# Mutating a nanobody against the ribonuclease P protein component

Target, the ribonuclease P protein component from Planctomycetales: MRYGIGNHQRLRKPAEFRRVYDGRVRAGDDRLLVFGLPNDSSVTRFGLSVSRKHGNSVTRSQIKRRLREGFRLTQHELPVGWDLILIPRQGVIANTAEYAKSIRKLAAKLPRKI

Starting nanobody binder, numbered sequentially along its chain: QVQLVESGGGSVQAGGSLRLSCAASGNTSSLRIMGWFRQGPGKEREGVASINIRSGETYYTDSVKGRFTISQDNAKNTIYLQMNSLKPEDTAMYFCAGLGLIDSSSGYRKPEYYWGRGTQVTVSS

Co-folded model of the target and the binder:
Amino acid sequence: MRYGIGNHQRLRKPAEFRRVYDGRVRAGDDRLLVFGLPNDSSVTRFGLSVSRKHGNSVTRSQIKRRLREGFRLTQHELPVGWDLILIPRQGVIANTAEYAKSIRKLAAKLPRKI
Amino acid sequence: QVQLVESGGGSVQAGGSLRLSCAASGNTSSLRIMGWFRQGPGKEREGVASINIRSGETYYTDSVKGRFTISQDNAKNTIYLQMNSLKPEDTAMYFCAGLGLIDSSSGYRKPEYYWGRGTQVTVSS
């Protein structure tokens, strides 16, 4: 079992994001909106959607680090073989532990929302 | 295209059991997740249970945990819902649903949803 995050766990291509969005399977809370779609593998992957609406470059980098670490801490608790997109809510200050809690809770809802 | 056909519904007294089946046909290799939804009289449709076809992982809504079990037979392209300890509140039309990934002419895989016609489950007190 790997405990880190490798590039194979990241969504990068625009088509990968579009496919997940087109599935319209999503769940959200006060901190985070998560879209998800089953993929063709046993590896759960994630992508980040953090735009200028979330703040300046320093703020965006901080949010991305917290989301990546939140995913890393929870990855073995998530549904197997899903592509996830993590979208932080605007105007919310959240730490890594709070994002991890949201990721765990919201990802668990996705398989029932098909 | 994928077709989903449910069977196994019926009437039973509270405390009883029923087993639903959903057979998939057509382009079944495209399916990634299948599951059961239900809609009771005057209520919104709600998810009941689902299974990831490739991983075998199962998911349940809280109201059925410990009473219902979803399973699959990949050789038959069929999923099942074993419903034990049935309650009058479980009375509903039960629908099989599936999500597949279909190659499209635009070159990306498109998610597509499939629904069965439903099978009635009635639980009398």
């Amino acid at each position: 079992m790997r405990y880190g995050i490798g590039n194979h766990q990241r969504l990068r291509k625009p088509a990968e994001f579009r496919r997940v969005y087109d599935g319209r399977v999503r769940a959200g809370d006060d901190r985070l909106l998560v879209f998800g779609l089953p993929n063709d593998s046993s590896v759960t992957r994630f992508g980040l959607s953090v735009s200028r609406k979330h703040g300046n470059s320093v703020t965006r980098s901080q949010i991305k680090r917290r989301l990546r670490e939140g995913f890393r801490l929870t990855q073995h608790e998530l549904p197997v073989g899903w592509d996830l997109i993590l979208i932080p809510r605007q105007g919310v200050i959240a730490n890594t532990a709070e994002y991890a809690k949201s990721i765990r809770k919201l990802a668990a809802k996705l398989p029932r929302k098909i | 295209q994928v077709q989903l056909v449910e069977s196994g519904g019926g009437s039973v007294q509270a405390g009883g059991s029923l087993r639903l089946s959903c057979a998939a046909s057509g382009n079944t290799s495209s399916l990634r997740i299948m599951g059961w939804f239900r809609q009771g009289p005057g209520k919104e449709r709600e998810g009941v249970a689902s299974i990831n076809i490739r991983s075998g992982e199962t998911y349940y809504t809280d109201s059925v945990k410990g009473r219902f079990t979803i399973s699959q037979d990949n050789a038959k392209n069929t999923i099942y819902l074993q419903m034990n300890s049935l309650k009058p509140e479980d009375t509903a039309m039960y629908f099989c649903a599936g999500l597949g990934l279909i190659d499209s002419s635009s070159g990306y895989r498109k998610p597509e949803y499939y629904w069965g016609r439903g099978t009635q489950v009635t639980v009398s007190s």

All structures and binding effects described here are computed predictions, not laboratory measurements.

## 1. Tyr59Ala + Ser104Thr

The binder's Tyr59, in CDR2, rests on target Pro79 and Pro111, while Ser104 in CDR3 makes no steady contact. These mutations raise predicted affinity, and the candidate becomes the baseline. Ala59 touches target Pro111 and Arg112, and binder Leu99 gains target Leu37. Removing the ring may allow closer seating, though a contribution from Thr104, also without steady contact, cannot be excluded.

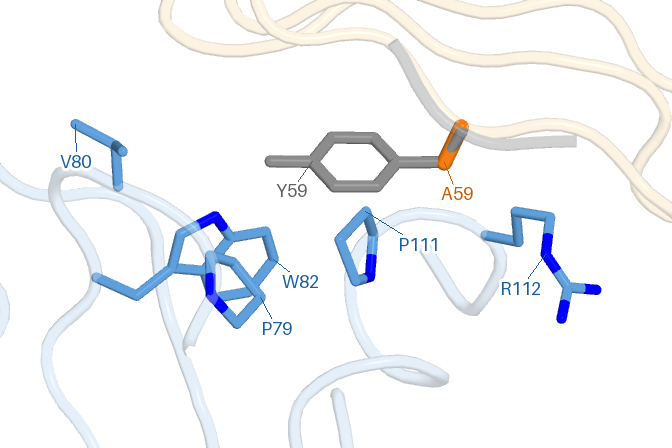
Tyr59Ala near target Pro79, Pro111 and Arg112, with the old side chain gray, the new orange and target residues blue. Dashes in these pictures mark polar contacts in a single prediction; some don't hold up in repeat predictions, and the text doesn't count them.

## 2. Ser50Leu + Glu57Ile

In CDR2, Ser50 hydrogen-bonds to the backbone of target Pro111. Glu57 bonds to that of target Val80 and lies against Pro79 and Val80. The modelled complex appears far less stable than the baseline, which stays. The binder shifts, with Leu50 meeting target Pro111 and Ile114, and Ile57 meeting target Ser42 and Val80. Hydrocarbon side chains cannot replace the hydrogen bonds, a plausible cause.

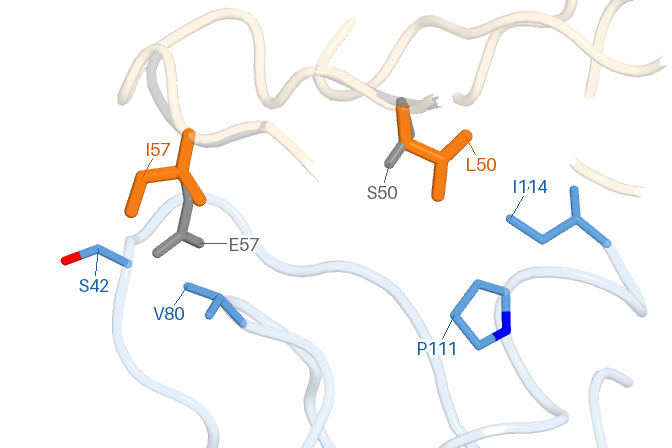
Ser50Leu + Glu57Ile near target Ser42, Val80, Pro111 and Ile114, with the old binder superimposed on the new pose.

## 3. Tyr108Asn + Tyr113Phe

Both tyrosines sit in CDR3. Tyr108 leans on target Arg18 and Arg19 and hydrogen-bonds to Asp22. Tyr113 bonds to the backbone of target Gly23 and touches Gly23 and Ile114. Binding likely gets much weaker, and the baseline stands. No reliable placement emerges. Phenylalanine's inability to bond to Gly23 may matter, but the mutations cannot be separated.

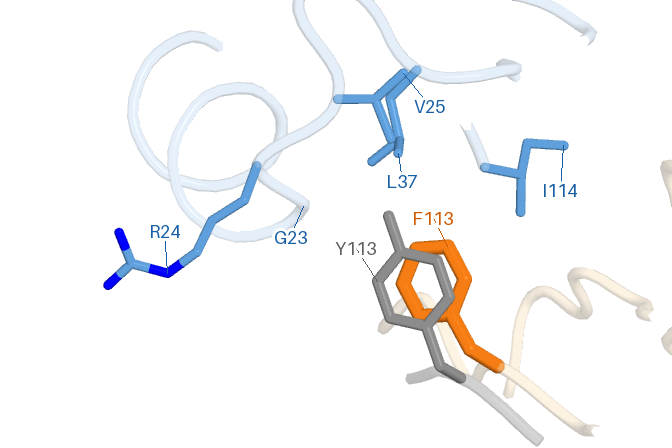
Tyr113Phe near target Gly23, Val25 and Ile114.

## 4. Arg32Lys + Ile102Val

Arg32 in CDR1 touches target Pro38 and forms a salt bridge with Asp40, whereas Ile102 in CDR3 has no steady partner. This candidate is predicted to outbind the baseline and replaces it. Lys32 keeps the positive charge and both contacts, and Val102 still has none. Binder Arg54 gains target Ser41, while binder Tyr108 and Pro111 add contacts with target Arg19. A subtle resettling may explain the gain, which neither mutation can claim alone.

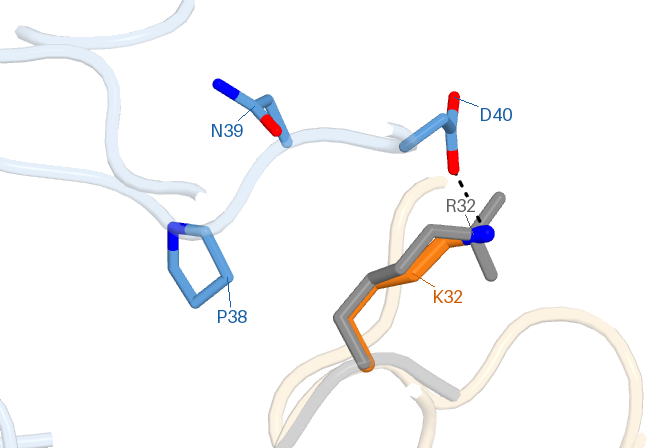
Arg32Lys beside target Pro38, Asn39 and Asp40.

## 5. Glu57Asp + Pro111Trp

Glu57 holds the backbone of target Val80, and the binder's own Pro111, in CDR3, nestles among target Arg19, Asp22, Gly23 and Leu37. The pair sharply lowers predicted affinity and is dropped. The complex has no dependable structure. Aspartate may be too short to reach Val80, or tryptophan too large for the proline's niche.

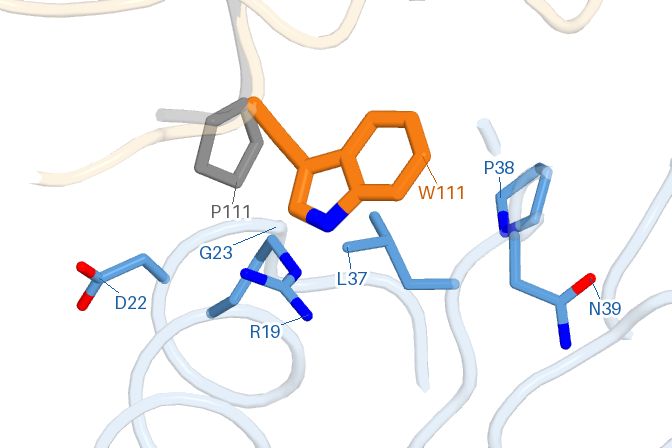
Pro111Trp near target Arg19, Asp22, Gly23 and Leu37, superimposed on the earlier pose.

## 6. Ala59Gln + Pro111Trp

Ala59 touches target Pro111, and binder Pro111 occupies its niche by target Gly23 and Leu37. The computed complex appears far less stable, so the baseline remains. Again the binder's position is uncertain. The shared tryptophan is the natural suspect, although glutamine could also crowd its site.

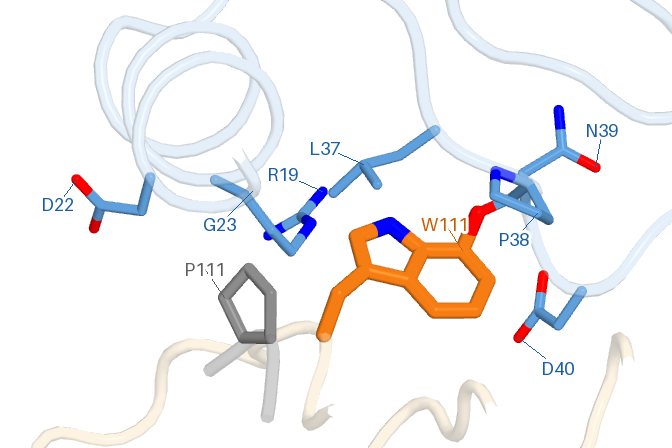
Pro111Trp near target Arg19, Asp22, Gly23 and Leu37.

## 7. Ile33Tyr + Arg109Tyr

Ile33 in CDR1 fits among target Pro38, Trp82, Pro111 and Ile114, while Arg109 in CDR3 pairs with target Asp40. The expected effect is much weaker binding, and neither mutation is kept. No convincing arrangement is found. Tyr33 may overfill the hydrophobic pocket, though Tyr109 adds bulk too.

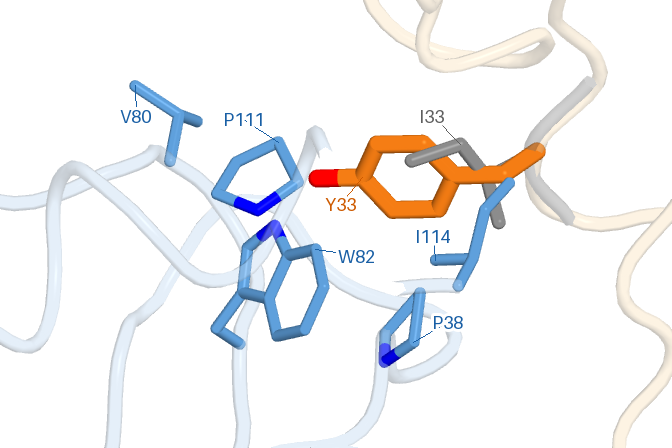
Ile33Tyr among target Pro38, Trp82, Pro111 and Ile114, superimposed on the earlier pose.

## 8. Glu57Asn + Tyr108Phe

Glu57 hydrogen-bonds to the backbone of target Val80. Tyr108 bonds to target Asp22 and the backbone of Arg19. In the prediction, this candidate falls far short of the baseline and is set aside. Its orientation is unresolved. Shortening and neutralizing residue 57 could be responsible, but the lost hydroxyl at 108 is not tested separately.

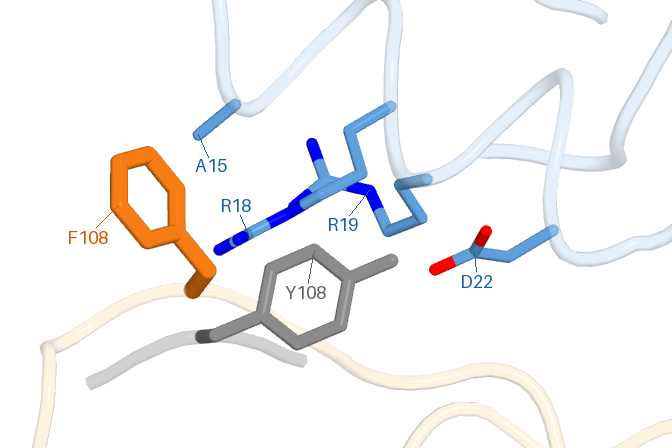
Tyr108Phe near target Arg18, Arg19 and Asp22, superimposed on the earlier pose.

## 9. Leu99Met + Pro111Asn

In CDR3, Leu99 covers target Leu37 and Pro38, and binder Pro111 meets target Arg19, Asp22, Gly23 and Leu37. Predicted affinity drops steeply, leaving the baseline in place. No trustworthy complex forms. Like tryptophan, asparagine lacks proline's backbone constraint, so loop shape may be the issue, although Met99 could contribute.

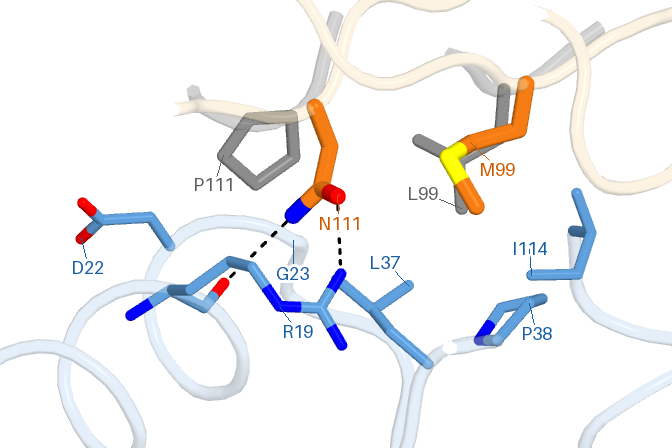
Leu99Met + Pro111Asn near target Arg19, Gly23, Leu37 and Pro38.

## 10. Tyr113His

Tyr113 touches target Gly23 and Ile114 and hydrogen-bonds to the Gly23 backbone. With histidine, the modelled complex appears more stable and becomes the baseline. His113 keeps the bond and the Ile114 contact but no longer presses against Gly23. Binder Phe37 and the Tyr60 backbone engage target Arg112, and Ser50 settles against target Pro111. A smaller ring that still donates a hydrogen bond probably permits a closer fit.

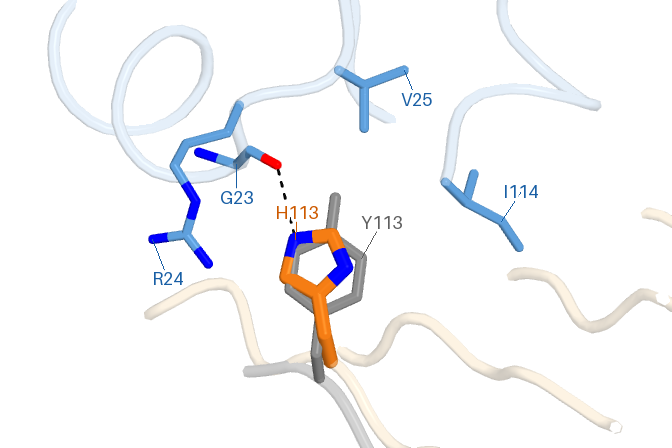
Tyr113His beside target Gly23, Val25 and Ile114.

## 11. Leu99Pro + Leu101Val

Both CDR3 leucines touch target Leu37, and Leu99 also reaches target Pro38 and Ile114. Binding likely becomes much weaker, so the leucines stay. The binder cannot be placed with confidence. Shorter side chains may leave this hydrophobic patch uncovered, and proline may distort the loop.

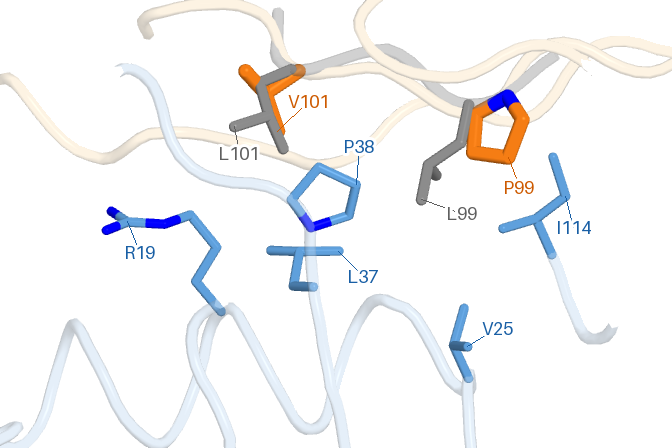
Leu99Pro + Leu101Val near target Leu37, Pro38 and Ile114, superimposed on the earlier pose.

## 12. Glu57Phe

Glu57 lies along target Pro79 and Val80, hydrogen-bonding to the latter's backbone. The candidate is predicted to underperform the baseline and is dropped. Phe57 touches only Pro79, and binder Phe37, Arg54 and His113 each lose a contact. Together with the other substitutions here, this suggests that the site needs both glutamate's reach and its polar tip.

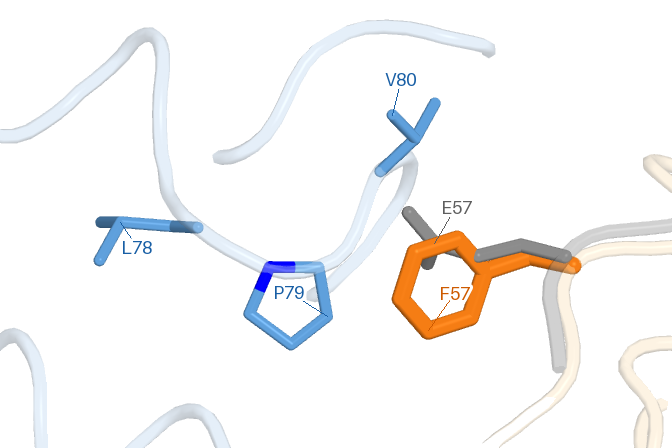
Glu57Phe beside target Leu78, Pro79 and Val80.

## 13. Ile33Leu + Ser55Asp

Ile33 fills the pocket of target Pro38, Trp82, Pro111 and Ile114, while Ser55 in CDR2 just grazes target Val80. These mutations lower predicted affinity and are not kept. Leu33 loses Pro38, and Asp55 remains peripheral. Binder Ser50 loses its hydrogen bond, and Arg54 its packing against target Asp40. Leucine's different branching may unsettle the fit, though the added charge could too.

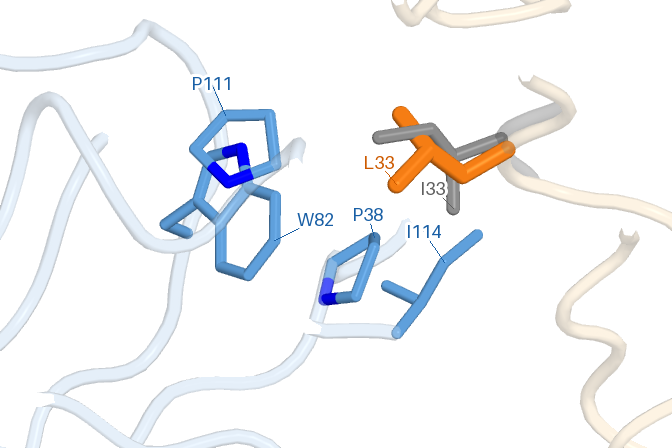
Ile33Leu among target Pro38, Trp82, Pro111 and Ile114.

## 14. Gly35Asp + Arg54Gln

Gly35 in CDR1 brushes target Ile114. Arg54 in CDR2 lies against target Asp40 and Ser41 and bonds to the Asp40 backbone. The computed complex appears far less stable, and the baseline holds. No credible binding mode results. Placing a carboxylate by hydrophobic Ile114 or removing a positive charge near Asp40 could each be costly.

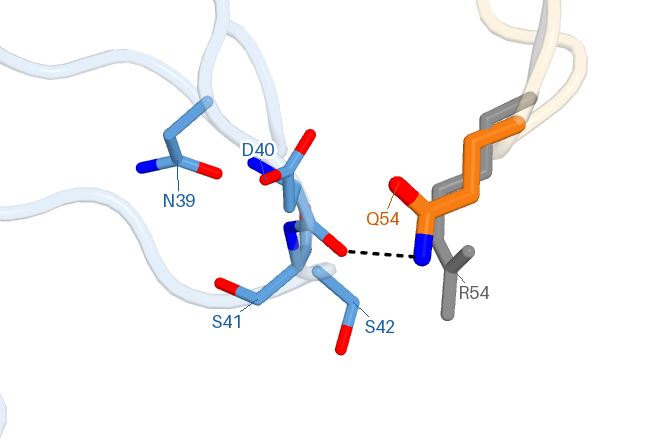
Arg54Gln near target Asp40, Ser41 and Ser42.

## 15. Tyr108Gln

Tyr108 rests on target Arg18 and Arg19 and hydrogen-bonds to Asp22. Predicted binding is about unchanged, and the baseline stays. Gln108 merely skims target Ala15, and binder Pro111 loses target Arg19 and Leu37. The tyrosine's contacts thus seem dispensable, which points toward the partner mutations in candidates 3 and 8.

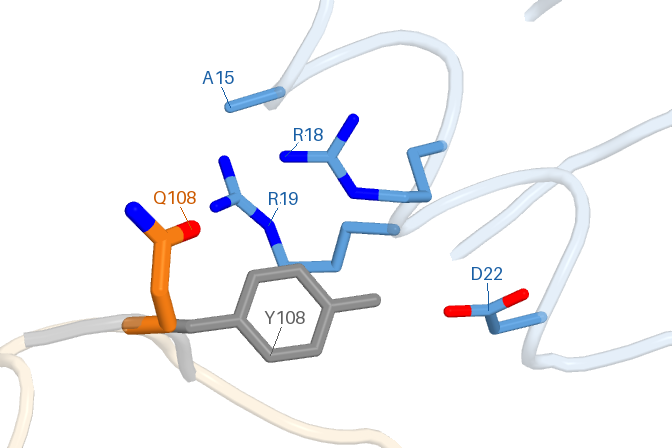
Tyr108Gln near target Ala15, Arg18, Arg19 and Asp22.

## 16. Leu101Met + Arg109Ser

Leu101 touches target Leu37, and Arg109 forms a salt bridge with target Asp40. This candidate roughly matches the baseline in predicted binding and does not replace it. Met101 keeps Leu37 and adds target Arg19, which Ser109 only grazes. Either both mutations are tolerated, or methionine's new contact offsets the lost bridge.

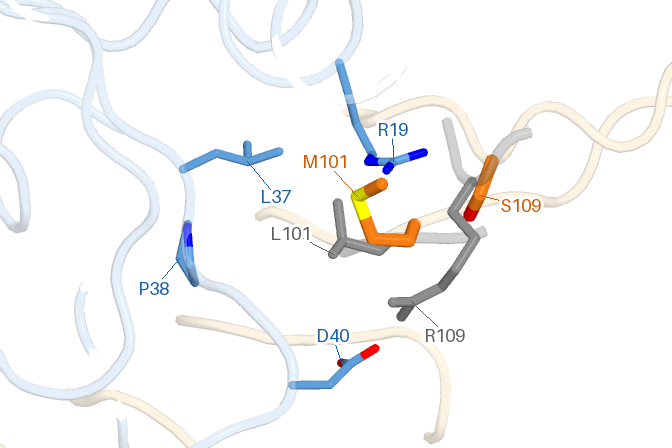
Leu101Met + Arg109Ser near target Arg19, Leu37 and Asp40.

## 17. Arg109Ser

Here Arg109, the partner of target Asp40, changes alone. Predicted affinity stays about level, and the baseline is retained. Ser109 again hardly reaches target Arg19. The bridge seems expendable, perhaps because binder Lys32 and Arg54 already engage Asp40. Methionine therefore had little to offset.

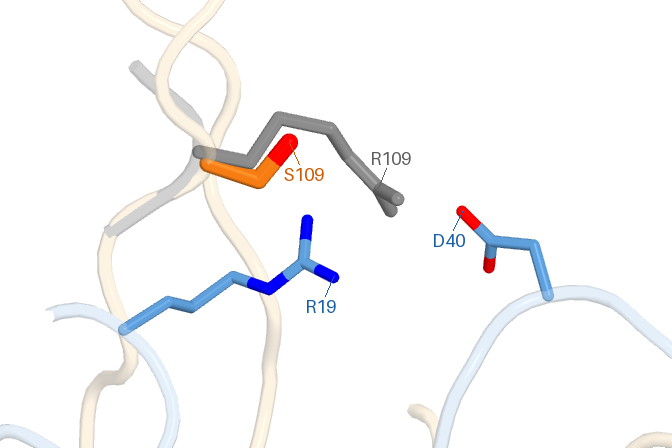
Arg109Ser near target Arg19 and Asp40.

## 18. Ile33Leu + His113Tyr

Ile33 sits in the pocket by target Trp82, while His113 bonds to target Gly23 and touches Ile114. The modelled complex appears less stable, and the baseline stays. Leu33 keeps the pocket contacts, and Tyr113 keeps its bond and regains packing on Gly23, so contacts do not explain the decline. Reversing the gain of candidate 10 could suffice, leaving leucine's share uncertain.

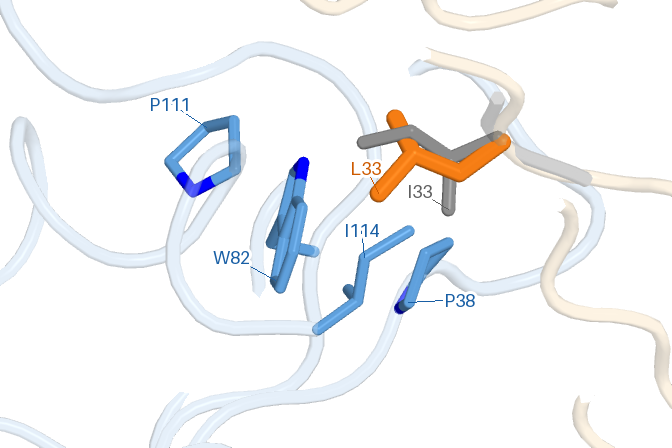
Ile33Leu among target Pro38, Trp82, Pro111 and Ile114.

## The resulting design

The best design is candidate 10, carrying Arg32Lys + Tyr59Ala + Ile102Val + Ser104Thr + Tyr113His. Its interface is confidently modelled, and it is predicted to bind far better than the starting nanobody.

Final sequence: QVQLVESGGGSVQAGGSLRLSCAASGNTSSLKIMGWFRQGPGKEREGVASINIRSGETAYTDSVKGRFTISQDNAKNTIYLQMNSLKPEDTAMYFCAGLGLVDTSSGYRKPEHYWGRGTQVTVSS

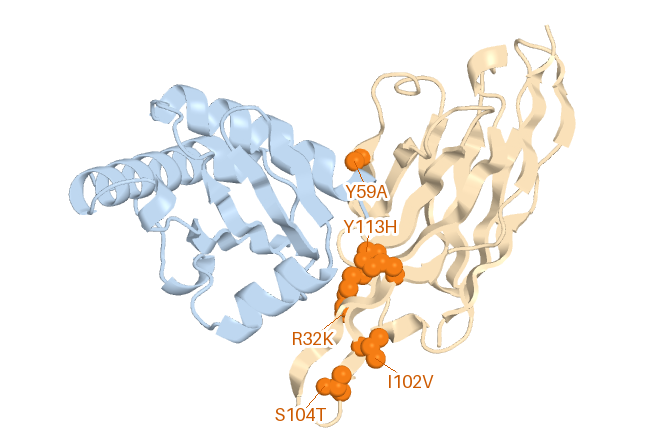
The final complex, with the target pale blue, the binder pale orange and side chains differing from the start as orange spheres.

## What this target wants

The predictions favor closely fitted hydrophobic side chains over target Leu37, Pro38, Trp82, Pro111 and Ile114. The binder supplies isoleucine at 33, leucine at 99, leucine or methionine at 101 and proline at 111, with a small alanine at 59.

They also favor hydrogen bonds to the target's backbone: binder Ser50 to Pro111, Arg54 to Asp40, Glu57 to Val80 and His113 to Gly23. Positive charge near target Asp40 persists through binder Lys32 and Arg54, while binder positions 108 and 109 tolerate glutamine and serine, respectively.

The predictions argue against replacing binder Glu57 or Pro111, enlarging 33, shortening 99 and 101, putting charge at 35 or removing those backbone bonds. Most of these warnings rest on paired mutations, and only the cost of Glu57Phe and the benefit of histidine over tyrosine at 113 are shown in isolation.